# A nanobody against the mixed surface of Protein C10

A surface that sets arginines beside methionines and other hydrophobic residues poses an awkward chemical problem. A binder has to cover the greasy parts without stranding charges away from water, and any salt bridge it makes has to repay the cost of desolvating both partners. Protein C10 from Neoptera presented such a surface, largely helical, to the 126-residue nanobody varied here. All structures and effects on binding were computed predictions, and none was measured.

The target sequence was: MSYLANFNNENAKQILMDIIRCVNQPENSKKLSEAKASAGKEMILMMQHVFPLVMQLQLDVIKGHGFPGNREGLVQFSQLIREMERDDMEIARLRSQIRAIYLPPIAINTTNDILI

The starting nanobody was: EVQLVESGGGVVQPGGSLRLSCAASGFTVSSYFMYWYRQAAGIERELIASIVKDGIAVYVKSVKGRFTISRDNSENTMYLQMNSLRAEDTGLYYCAKSDSEDEDLGFYPLEEDLYWGQGTLVTVSS

Co-folded model of the target and the binder:
């Protein structure tokens, strides 16, 4: 895995911070706010209109850091972050901050239909 | 190899019920987001329901309250219980599996990256 040869926790933190910075750029923040407002609290509408925007912003950032600029790159990046966050509280914090952009807080519940 | 086999489609009167099954092999259904898509004639395939790894169900507004997605981990099978069927529910129903075990990426299904079943036809007519 050539793009992972020197990958470490500091690289991961840099990428996560770059994602947060990208999301907070005025143009992107406006697009996300509008999409969220349009989707309301309907999770399926979030999946159709909000999550694709966040995915694209993450792809743009990780591509600049040497990951594949496609869904496979996101899969690989996400696996690395999930492994690292177990032992690095700052990585866990940054990942949680990013997830809060598109996943509302979720309480543990039954398998019944739950609107989030 | 991943395989998804739908069954349970058929002809039913308006107001009737059907239960669709999606038998999976080559993976564990509880480890991935699973989806139900529907395709009516002349329309692009649409996502109508999803069950996430922890069993939480998500539905489009048009089926919410009428359809219930579930799974049986011992049979490695996902289900779609369809009640109060309407003419507009007519179409080809597909089950699909996410390409990743990642909890977040399951909320980003891209059709070209999903694993698909063959589809089962549901016809709601008098």
């Amino acid at each position: 895995m050539s793009y992972l040869a020197n990958f470490n926790n500091e690289n991961a933190k840099q990428i996560l911070m770059d994602i947060i910075r990208c999301v907070n750029q005025p143009e992107n923040s406006k697009k996300l706010s509008e999409a969220k407002a349009s989707a309301g609290k309907e999770m399926i509408l979030m999946m159709q209109h909000v999550f694709p925007l966040v995915m694209q912003l993450q792809l743009d950032v990780i591509k600049g850091h040497g990951f594949p600029g496609n869904r496979e790159g996101l899969v690989q990046f996400s696996q690395l972050i999930r492994e690292m966050e177990r032992d690095d509280m700052e990585i866990a914090r940054l990942r949680s901050q990013i997830r809060a952009i598109y996943l509302p807080p979720i309480a543990i519940n039954t398998t019944n239909d739950i609107l989030i | 190899e991943v395989q998804l086999v739908e069954s349970g489609g058929g002809v039913v009167q308006p107001g009737g019920s059907l239960r669709l099954s999606c038998a999976a092999s080559g993976f564990t259904v509880s480890s991935y987001f699973m989806y139900w898509y529907r395709q009516a004639a002349g329309i692009e395939r649409e996502l109508i329901a999803s069950i996430v790894k922890d069993g939480i169900a998500v539905y489009v507004k048009s089926v919410k309250g009428r359809f219930t997605i579930s799974r049986d981990n011992s049979e490695n099978t996902m289900y779609l219980q369809m009640n109060s069927l309407r003419a507009e529910d007519t179409g080809l129903y597909y089950c699909a599996k996410s390409d990743s075990e990642d909890e977040d990426l399951g909320f980003y299904p891209l059709e070209e990256d999903l694993y698909w079943g063959q589809g089962t036809l549901v016809t709601v007519s008098s």

Residues are numbered sequentially along each chain, without an antibody numbering scheme. Each mutant was made from the current lead, the best design up to that point, and compared with it.

## CDR3 at target Arg71

The CDR3 substitution p.Asp99Lys, when compared with the starting design, produced far looser predicted binding. Binder Asp99 had rested against target Arg71 and formed a salt bridge with it. Lysine would bring a positive charge up to that guanidinium group, so attraction probably gave way to repulsion. The mutant could not be placed reliably on the target, however, and its own contacts remained unknown.

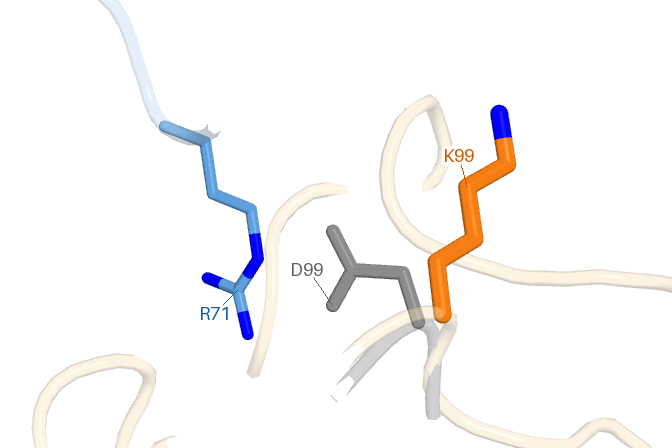
The p.Asp99Lys mutant is laid onto the earlier design's pose near target Arg71, with the old side chain gray, the new one orange and the target blue. In every panel, a dashed line is a polar contact in that particular model; some don't hold up in repeat predictions, and the text doesn't count them.

## CDR2 and the target's C-terminal stretch

What p.Ile56Arg did in CDR2 was boost predicted binding. The isoleucine had lain against target Ile114. Arginine kept that contact and added a hydrogen bond to the backbone of target Ala107, plausibly because it combines an aliphatic stem with a hydrogen-bonding tip. Farther away, binder Asp102 gained a salt bridge to target Arg82. This mutant became the current lead.

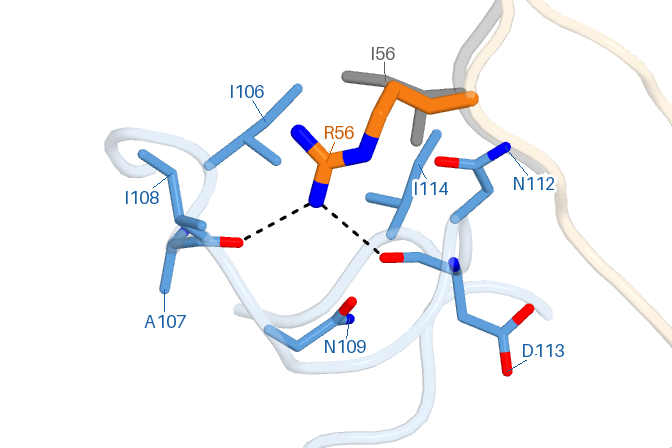
The p.Ile56Arg substitution is shown with target residues including Ala107 and Ile114.

Bearing p.Arg56Gln at the same position, the binder was predicted to hold the target less strongly. The contacts with target Ala107 and Ile114 disappeared, and glutamine only grazed target Ile108 and Asn109. An amide can also donate hydrogen bonds, so the difference may have lain in arginine's reach or charge. Arg56 stayed.

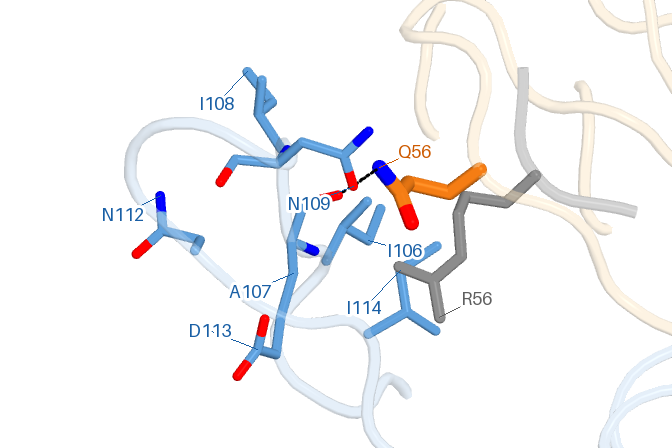
The p.Arg56Gln substitution is shown near target Ala107, Ile108, Asn109 and Ile114.

Next door in CDR2, p.Ala57Glu produced modelled binding about equivalent to that of the current lead. The alanine's main chain had hydrogen-bonded to the main chain of target Asn112 and Ile114, whereas glutamate made no persistent contact. The bridge from binder Asp102 to target Arg82 also went. Apparently these interactions contributed little on balance, and the substitution was not kept.

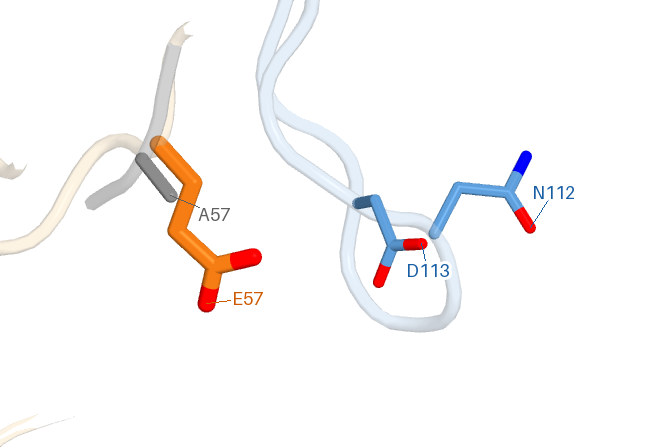
The p.Ala57Glu substitution is shown beside target Asn112 and Asp113.

## CDR3 along the target helices

In CDR3, what p.Asp102Tyr did was sharply reduce predicted binding. The aspartate had hydrogen-bonded to target Ser78 and paired with target Arg82, while the tyrosine mutant had no dependable placement. Since the Arg82 bridge had just proved dispensable, the likelier causes were the lost serine contact or a ring too bulky for the space.

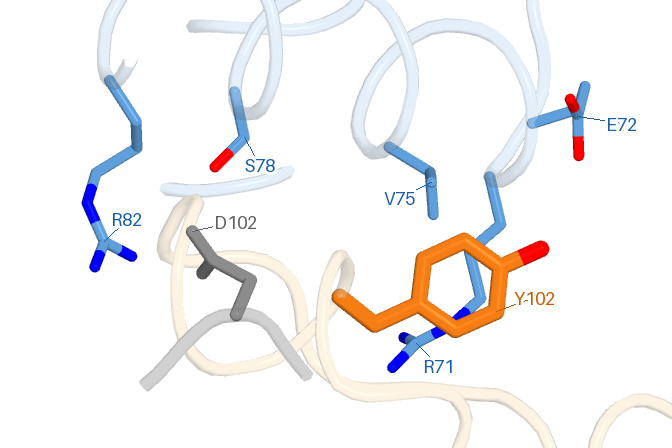
The p.Asp102Tyr mutant is laid onto the earlier design's pose near target Val75, Ser78 and Arg82.

With p.Glu103Pro in CDR3, the binder was expected to bind less strongly. The glutamate had formed salt bridges with target Arg95 and Arg99, but proline found no lasting partner, and binder Asp102 again let go of target Arg82. Proline both removes the charge and restricts the backbone, and this mutant could not separate those effects.

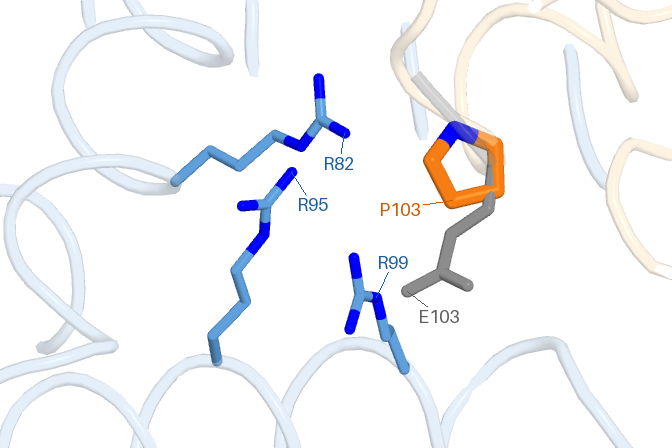
The p.Glu103Pro substitution is shown with target Arg82, Arg95 and Arg99.

One residue along, p.Asp104Leu produced far looser computed binding than the current lead. The aspartate had leaned on target Arg99, formed a salt bridge with it and hydrogen-bonded to target Tyr102. Leucine instead settled against target Phe51, Val54, Met55 and Tyr102.

The rest of the loop changed partners too. Binder Asp102 lost target Ser78 and Arg82, binder Glu101 paired with that arginine, and target Arg71 gained packing from binder Leu105 and a salt bridge from binder Asp113. Leucine may have reached the hydrophobic patch at the expense of the loop's overall fit.

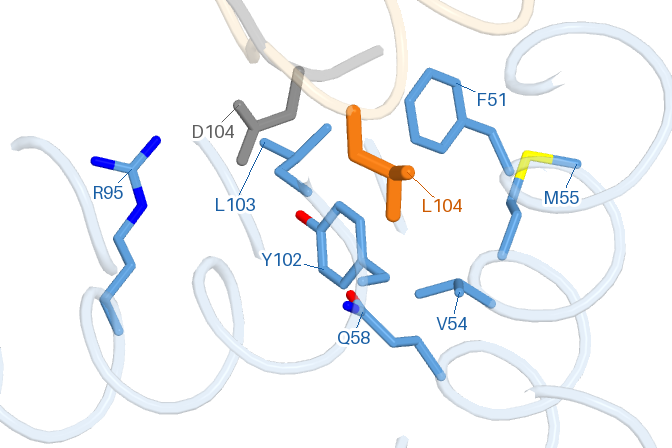
The p.Asp104Leu substitution is shown among target Phe51, Val54, Met55 and Tyr102.

The effect of p.Leu105Val, also in CDR3, was to reduce predicted binding. Valine preserved both the backbone hydrogen bond to target Arg71 and the packing against target Leu74 and Val75. Nearby, binder Asp104 stopped leaning on target Arg99, and binder Asp102 lost its bridge to target Arg82. Binder Glu103, Asp104 and Asp113 made new interactions with target Arg82, Ser78 and Arg71, respectively. The shorter, beta-branched side chain perhaps reached the same partners only by making the loop adjust.

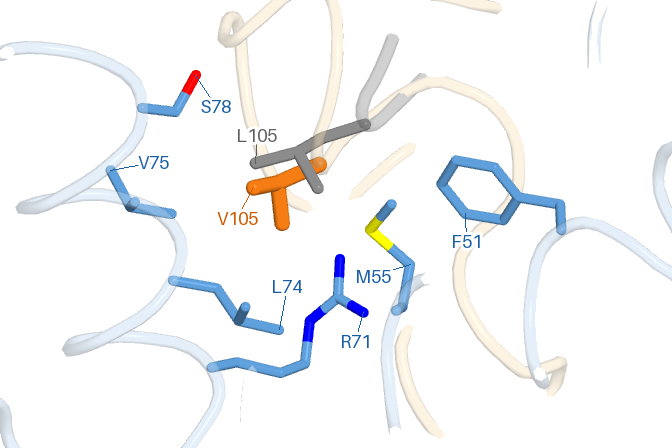
The p.Leu105Val substitution is shown with target Arg71, Leu74, Val75 and Ser78.

## Binder position 52 and the surroundings of target Arg71

Carrying p.Val52Trp in CDR2, the binder was modelled as binding less strongly. Valine had touched target Ile114, whereas tryptophan lay against target Met43. In CDR3, Glu103 gained contact with target Arg82 and Asp104 with target Phe51, while Asp102 lost its bridge to target Arg82 and Asp113 left target Arg71. The indole may have been too large for the valine's place, with consequences across the interface.

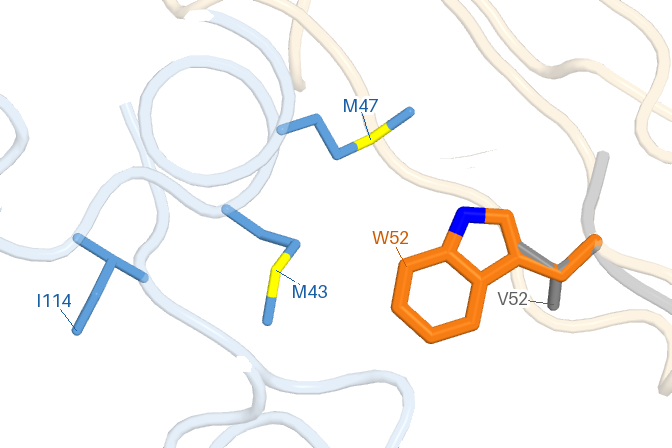
The p.Val52Trp substitution is shown with target Met43, Met47 and Ile114.

Near the end of the binder's CDR3, p.Asp113Tyr produced tighter predicted binding than the current lead. Both side chains lay against target Arg71, but the aspartate had made no salt bridge there in the lead. An aromatic ring offers arginine a broader surface and possibly a cation–π interaction, which could explain the gain.

Target Arg71 also gained packing from binder Leu105 and lost it from binder Asp99. Binder Asp102 switched its bridge from target Arg82 to Arg95, and binder Lys53 came close to the like-charged target Arg82. This mutant, with Arg56 and Tyr113, became the current lead.

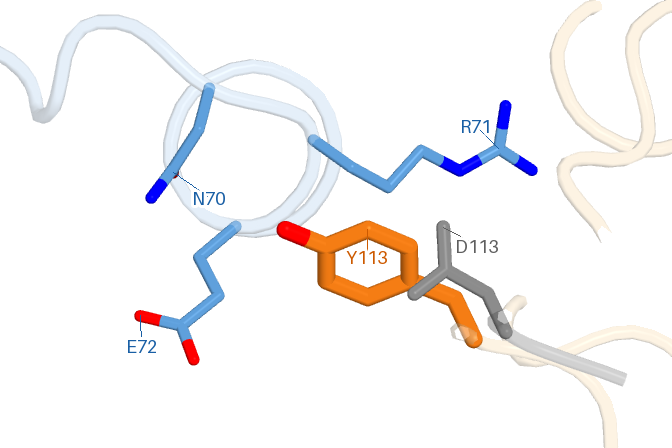
The binder's p.Asp113Tyr substitution is shown beside target Asn70, Arg71 and Glu72.

What p.Tyr108Glu did in CDR3, basically, was leave predicted binding as it was. Glutamate retained the tyrosine's contacts with target Pro52 and Met55 and its backbone hydrogen bond to target Arg71, and added a salt bridge to that arginine. Binder Arg56 also met target Asn112, and binder Asp99 regained its packing against target Arg71. The new ion pair may only have offset the costs of desolvation and a lost ring. Tyr108 was retained.

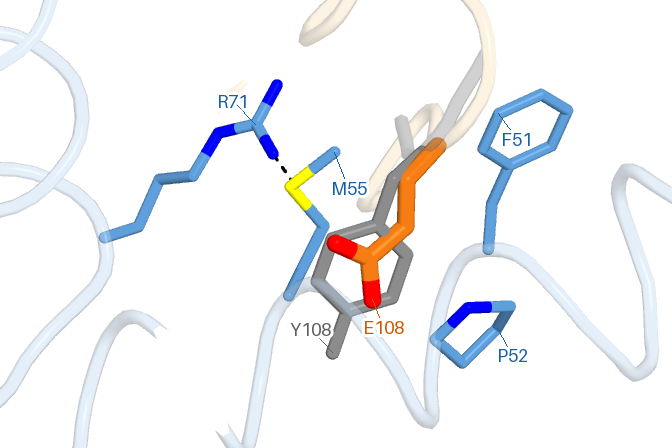
The p.Tyr108Glu substitution is shown with target Phe51, Pro52, Met55 and Arg71.

Bearing p.Val52Leu in CDR2, the binder bound with essentially unchanged predicted strength. Leucine touched target Ile114 as valine had, and no other contact changed. The position seemed to have room for an extra methylene, though not for the indole tried earlier. Val52 remained.

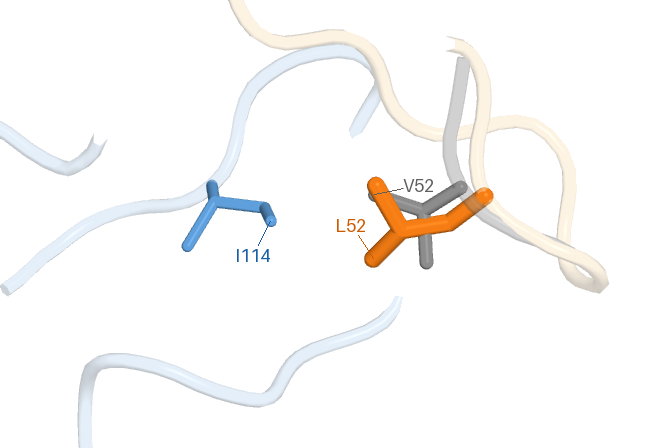
The p.Val52Leu substitution is shown next to target Ile114.

## The helical face beneath CDR3 and CDR2

The CDR3 substitution p.Ser100Asn, set against the current lead, produced looser modelled binding. Both residues contacted target Val75, but in the mutant binder Leu105 no longer packed against target Arg71. A larger polar group probably sat less comfortably on the valine's methyl groups and may have nudged the loop.

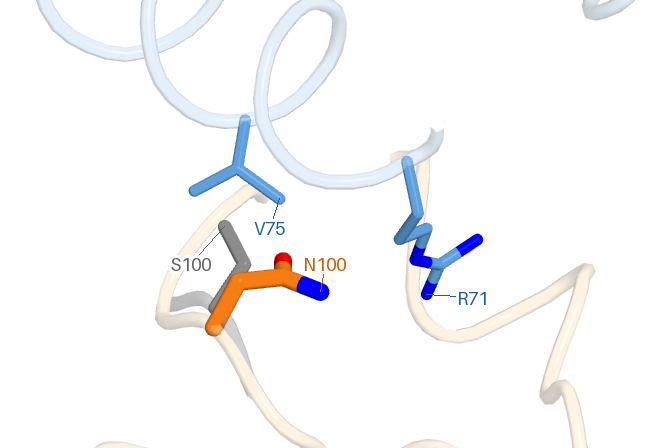
The p.Ser100Asn substitution is shown with target Arg71 and Val75.

What p.Asp104Ile did in CDR3 was leave computed binding about where it had been. Isoleucine gave up the salt bridge to target Arg99 and the hydrogen bond to target Tyr102, but stayed against both residues and also reached target Phe51 and Met55. Meanwhile, binder Glu103 took over the pairing with target Arg99.

An acid was therefore not essential here, and lost charge alone seemed a poor explanation for the earlier leucine result. Isoleucine apparently disturbed its neighbours less, although the two mutants came from different leads. Asp104 was kept.

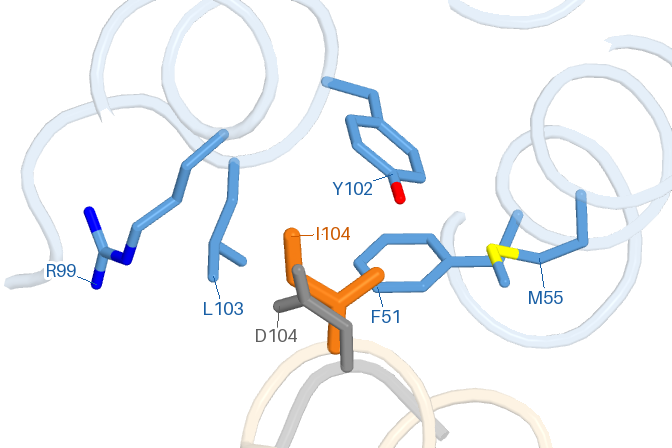
The p.Asp104Ile substitution is shown among target Phe51, Met55, Arg99 and Tyr102.

With p.Leu105Val made again, now alongside Tyr113, the binder was predicted to bind far less strongly. Valine still touched target Leu74 and Val75 and kept the backbone hydrogen bond to target Arg71, but it lost leucine's packing against that arginine, and the binder shifted on the target. Binder Tyr108 came away from target Pro52 and Met55. Binder Asp104 traded its bridge to target Arg99 for one to Arg95, binder Glu103 picked up target Arg99, and binder Arg56 met target Ile106. In both backgrounds, leucine's longer reach seemed to help seat the surrounding loop.

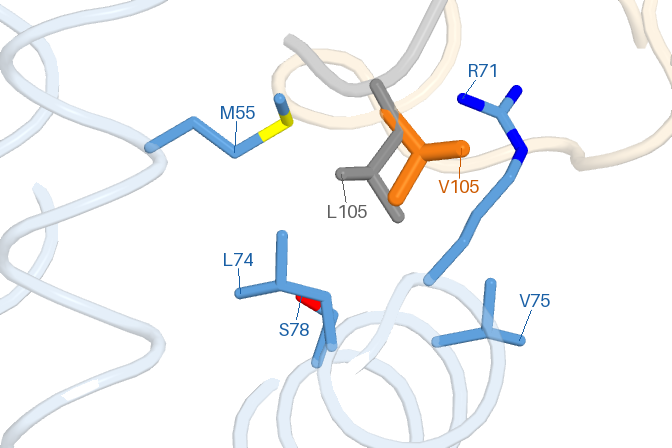
The p.Leu105Val substitution is shown with target Met55, Arg71, Leu74 and Val75.

In CDR2, p.Val58Lys produced looser predicted binding than the current lead. Valine had nestled among target Met43, Ile44, Met47 and Ile114. Lysine made no consistent contact, and the nanobody adopted a different pose. That hydrophobic cluster offers no countercharge for an ammonium group, which probably made the original arrangement unfavorable.

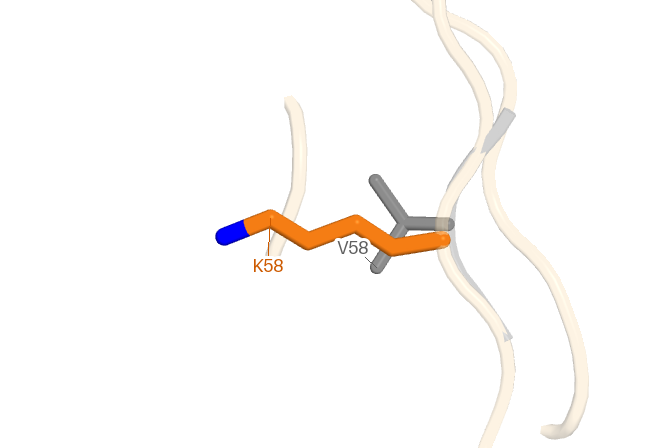
The p.Val58Lys substitution is shown with the old binder laid onto the new pose, where no target residue is close enough to be drawn.

The effect of p.Glu101Asp in CDR3 was to boost predicted binding. Both acids formed a salt bridge with target Arg82, and the only other change was that binder Arg56 lost contact with target Ile114. The contacts did not explain the gain, although a shorter side chain might sacrifice less flexibility on pairing. This mutant became the current lead.

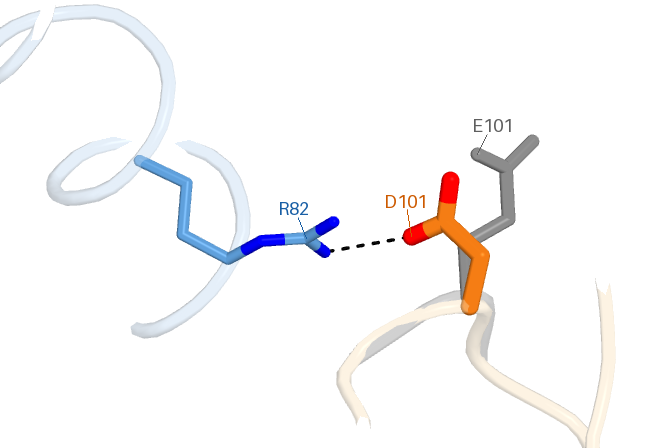
The p.Glu101Asp substitution is shown beside target Arg82.

Bearing p.Phe107Pro in CDR3, the binder was expected to bind much less strongly. The phenyl ring had lain against target Met43, Met47 and Phe51, whereas proline only brushed the latter two. Binder Val58 also lost target Met47, and binder Ser100 lost target Val75.

Binder Leu47 in the framework, Asp104 and Leu105 gained contacts with target Ile44, Arg95 and Ser78, respectively, and binder Lys53 drew away from target Arg82, but these changes did not compensate. Flexible methionines mould well around aromatic rings, so proline probably left this patch poorly filled, and it may also have bent the loop. Phe107 stayed.

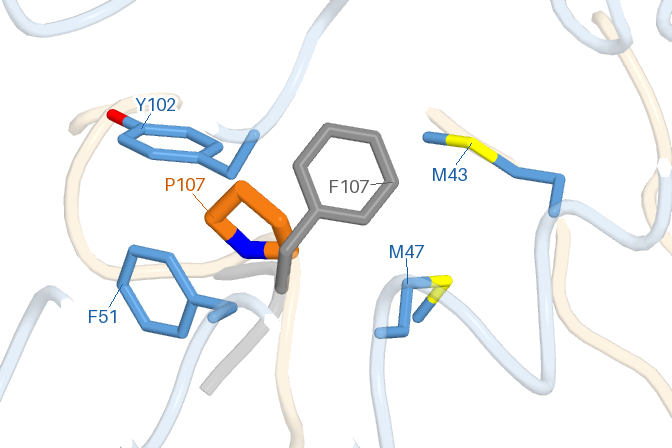
The p.Phe107Pro substitution is shown with target Met43, Met47, Phe51 and Tyr102.

## The interface as a whole

The best design of the series carried p.Ile56Arg + p.Glu101Asp + p.Asp113Tyr. Its predicted binding was far better than that of the start, and its interface was modelled with confidence.

Its sequence was: EVQLVESGGGVVQPGGSLRLSCAASGFTVSSYFMYWYRQAAGIERELIASIVKDGRAVYVKSVKGRFTISRDNSENTMYLQMNSLRAEDTGLYYCAKSDSDDEDLGFYPLEEYLYWGQGTLVTVSS

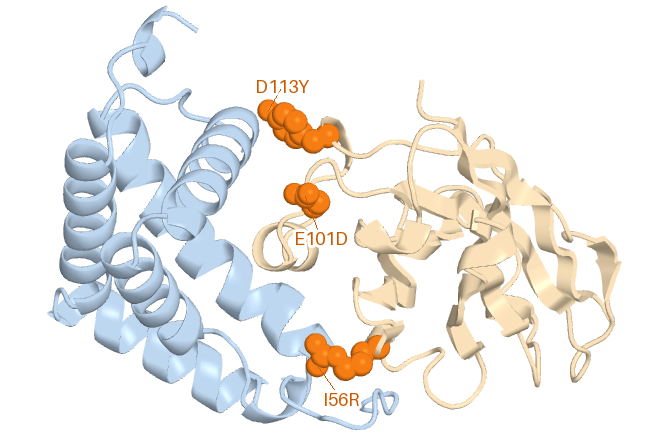
The whole final complex is shown with the target pale blue, the binder pale orange and the side chains that differ from the start as orange spheres.

Against this target, the predictions favored a CDR3 that met the arginines with acids and the neighbouring hydrophobic surface with closely fitting side chains. In the final model, binder Asp99, Asp101 and Asp102 paired with target Arg71, Arg82 and Arg95, respectively, while binder Glu103 and Asp104 shared target Arg99. Target Arg71 was also surrounded by binder Leu105, Leu110 and Tyr113, and at position 113 the ring was preferred to an acid.

For the hydrophobic surface, the favored binder residues were leucine at 105 against target Leu74 and Val75, and phenylalanine at 107 and valine at 58 around target Met43 and Met47. A small serine suited binder position 100. Arginine was the best residue tried at binder position 56, although it was not among the final contacts and its role remained uncertain. The binder tolerated Leu52, Glu57, Ile104 and Glu108 individually, without clear benefit.

The predictions argued against giving the binder lysine at 58 or 99, bulky rings at 52 or 102, proline at 103 or 107, glutamine at 56 or asparagine at 100. They also disfavored leucine at 104 and valine at 105, although both touched hydrophobic partners. Matching the local chemistry appeared to be useful only when the side chain's shape let the rest of the loop stay seated.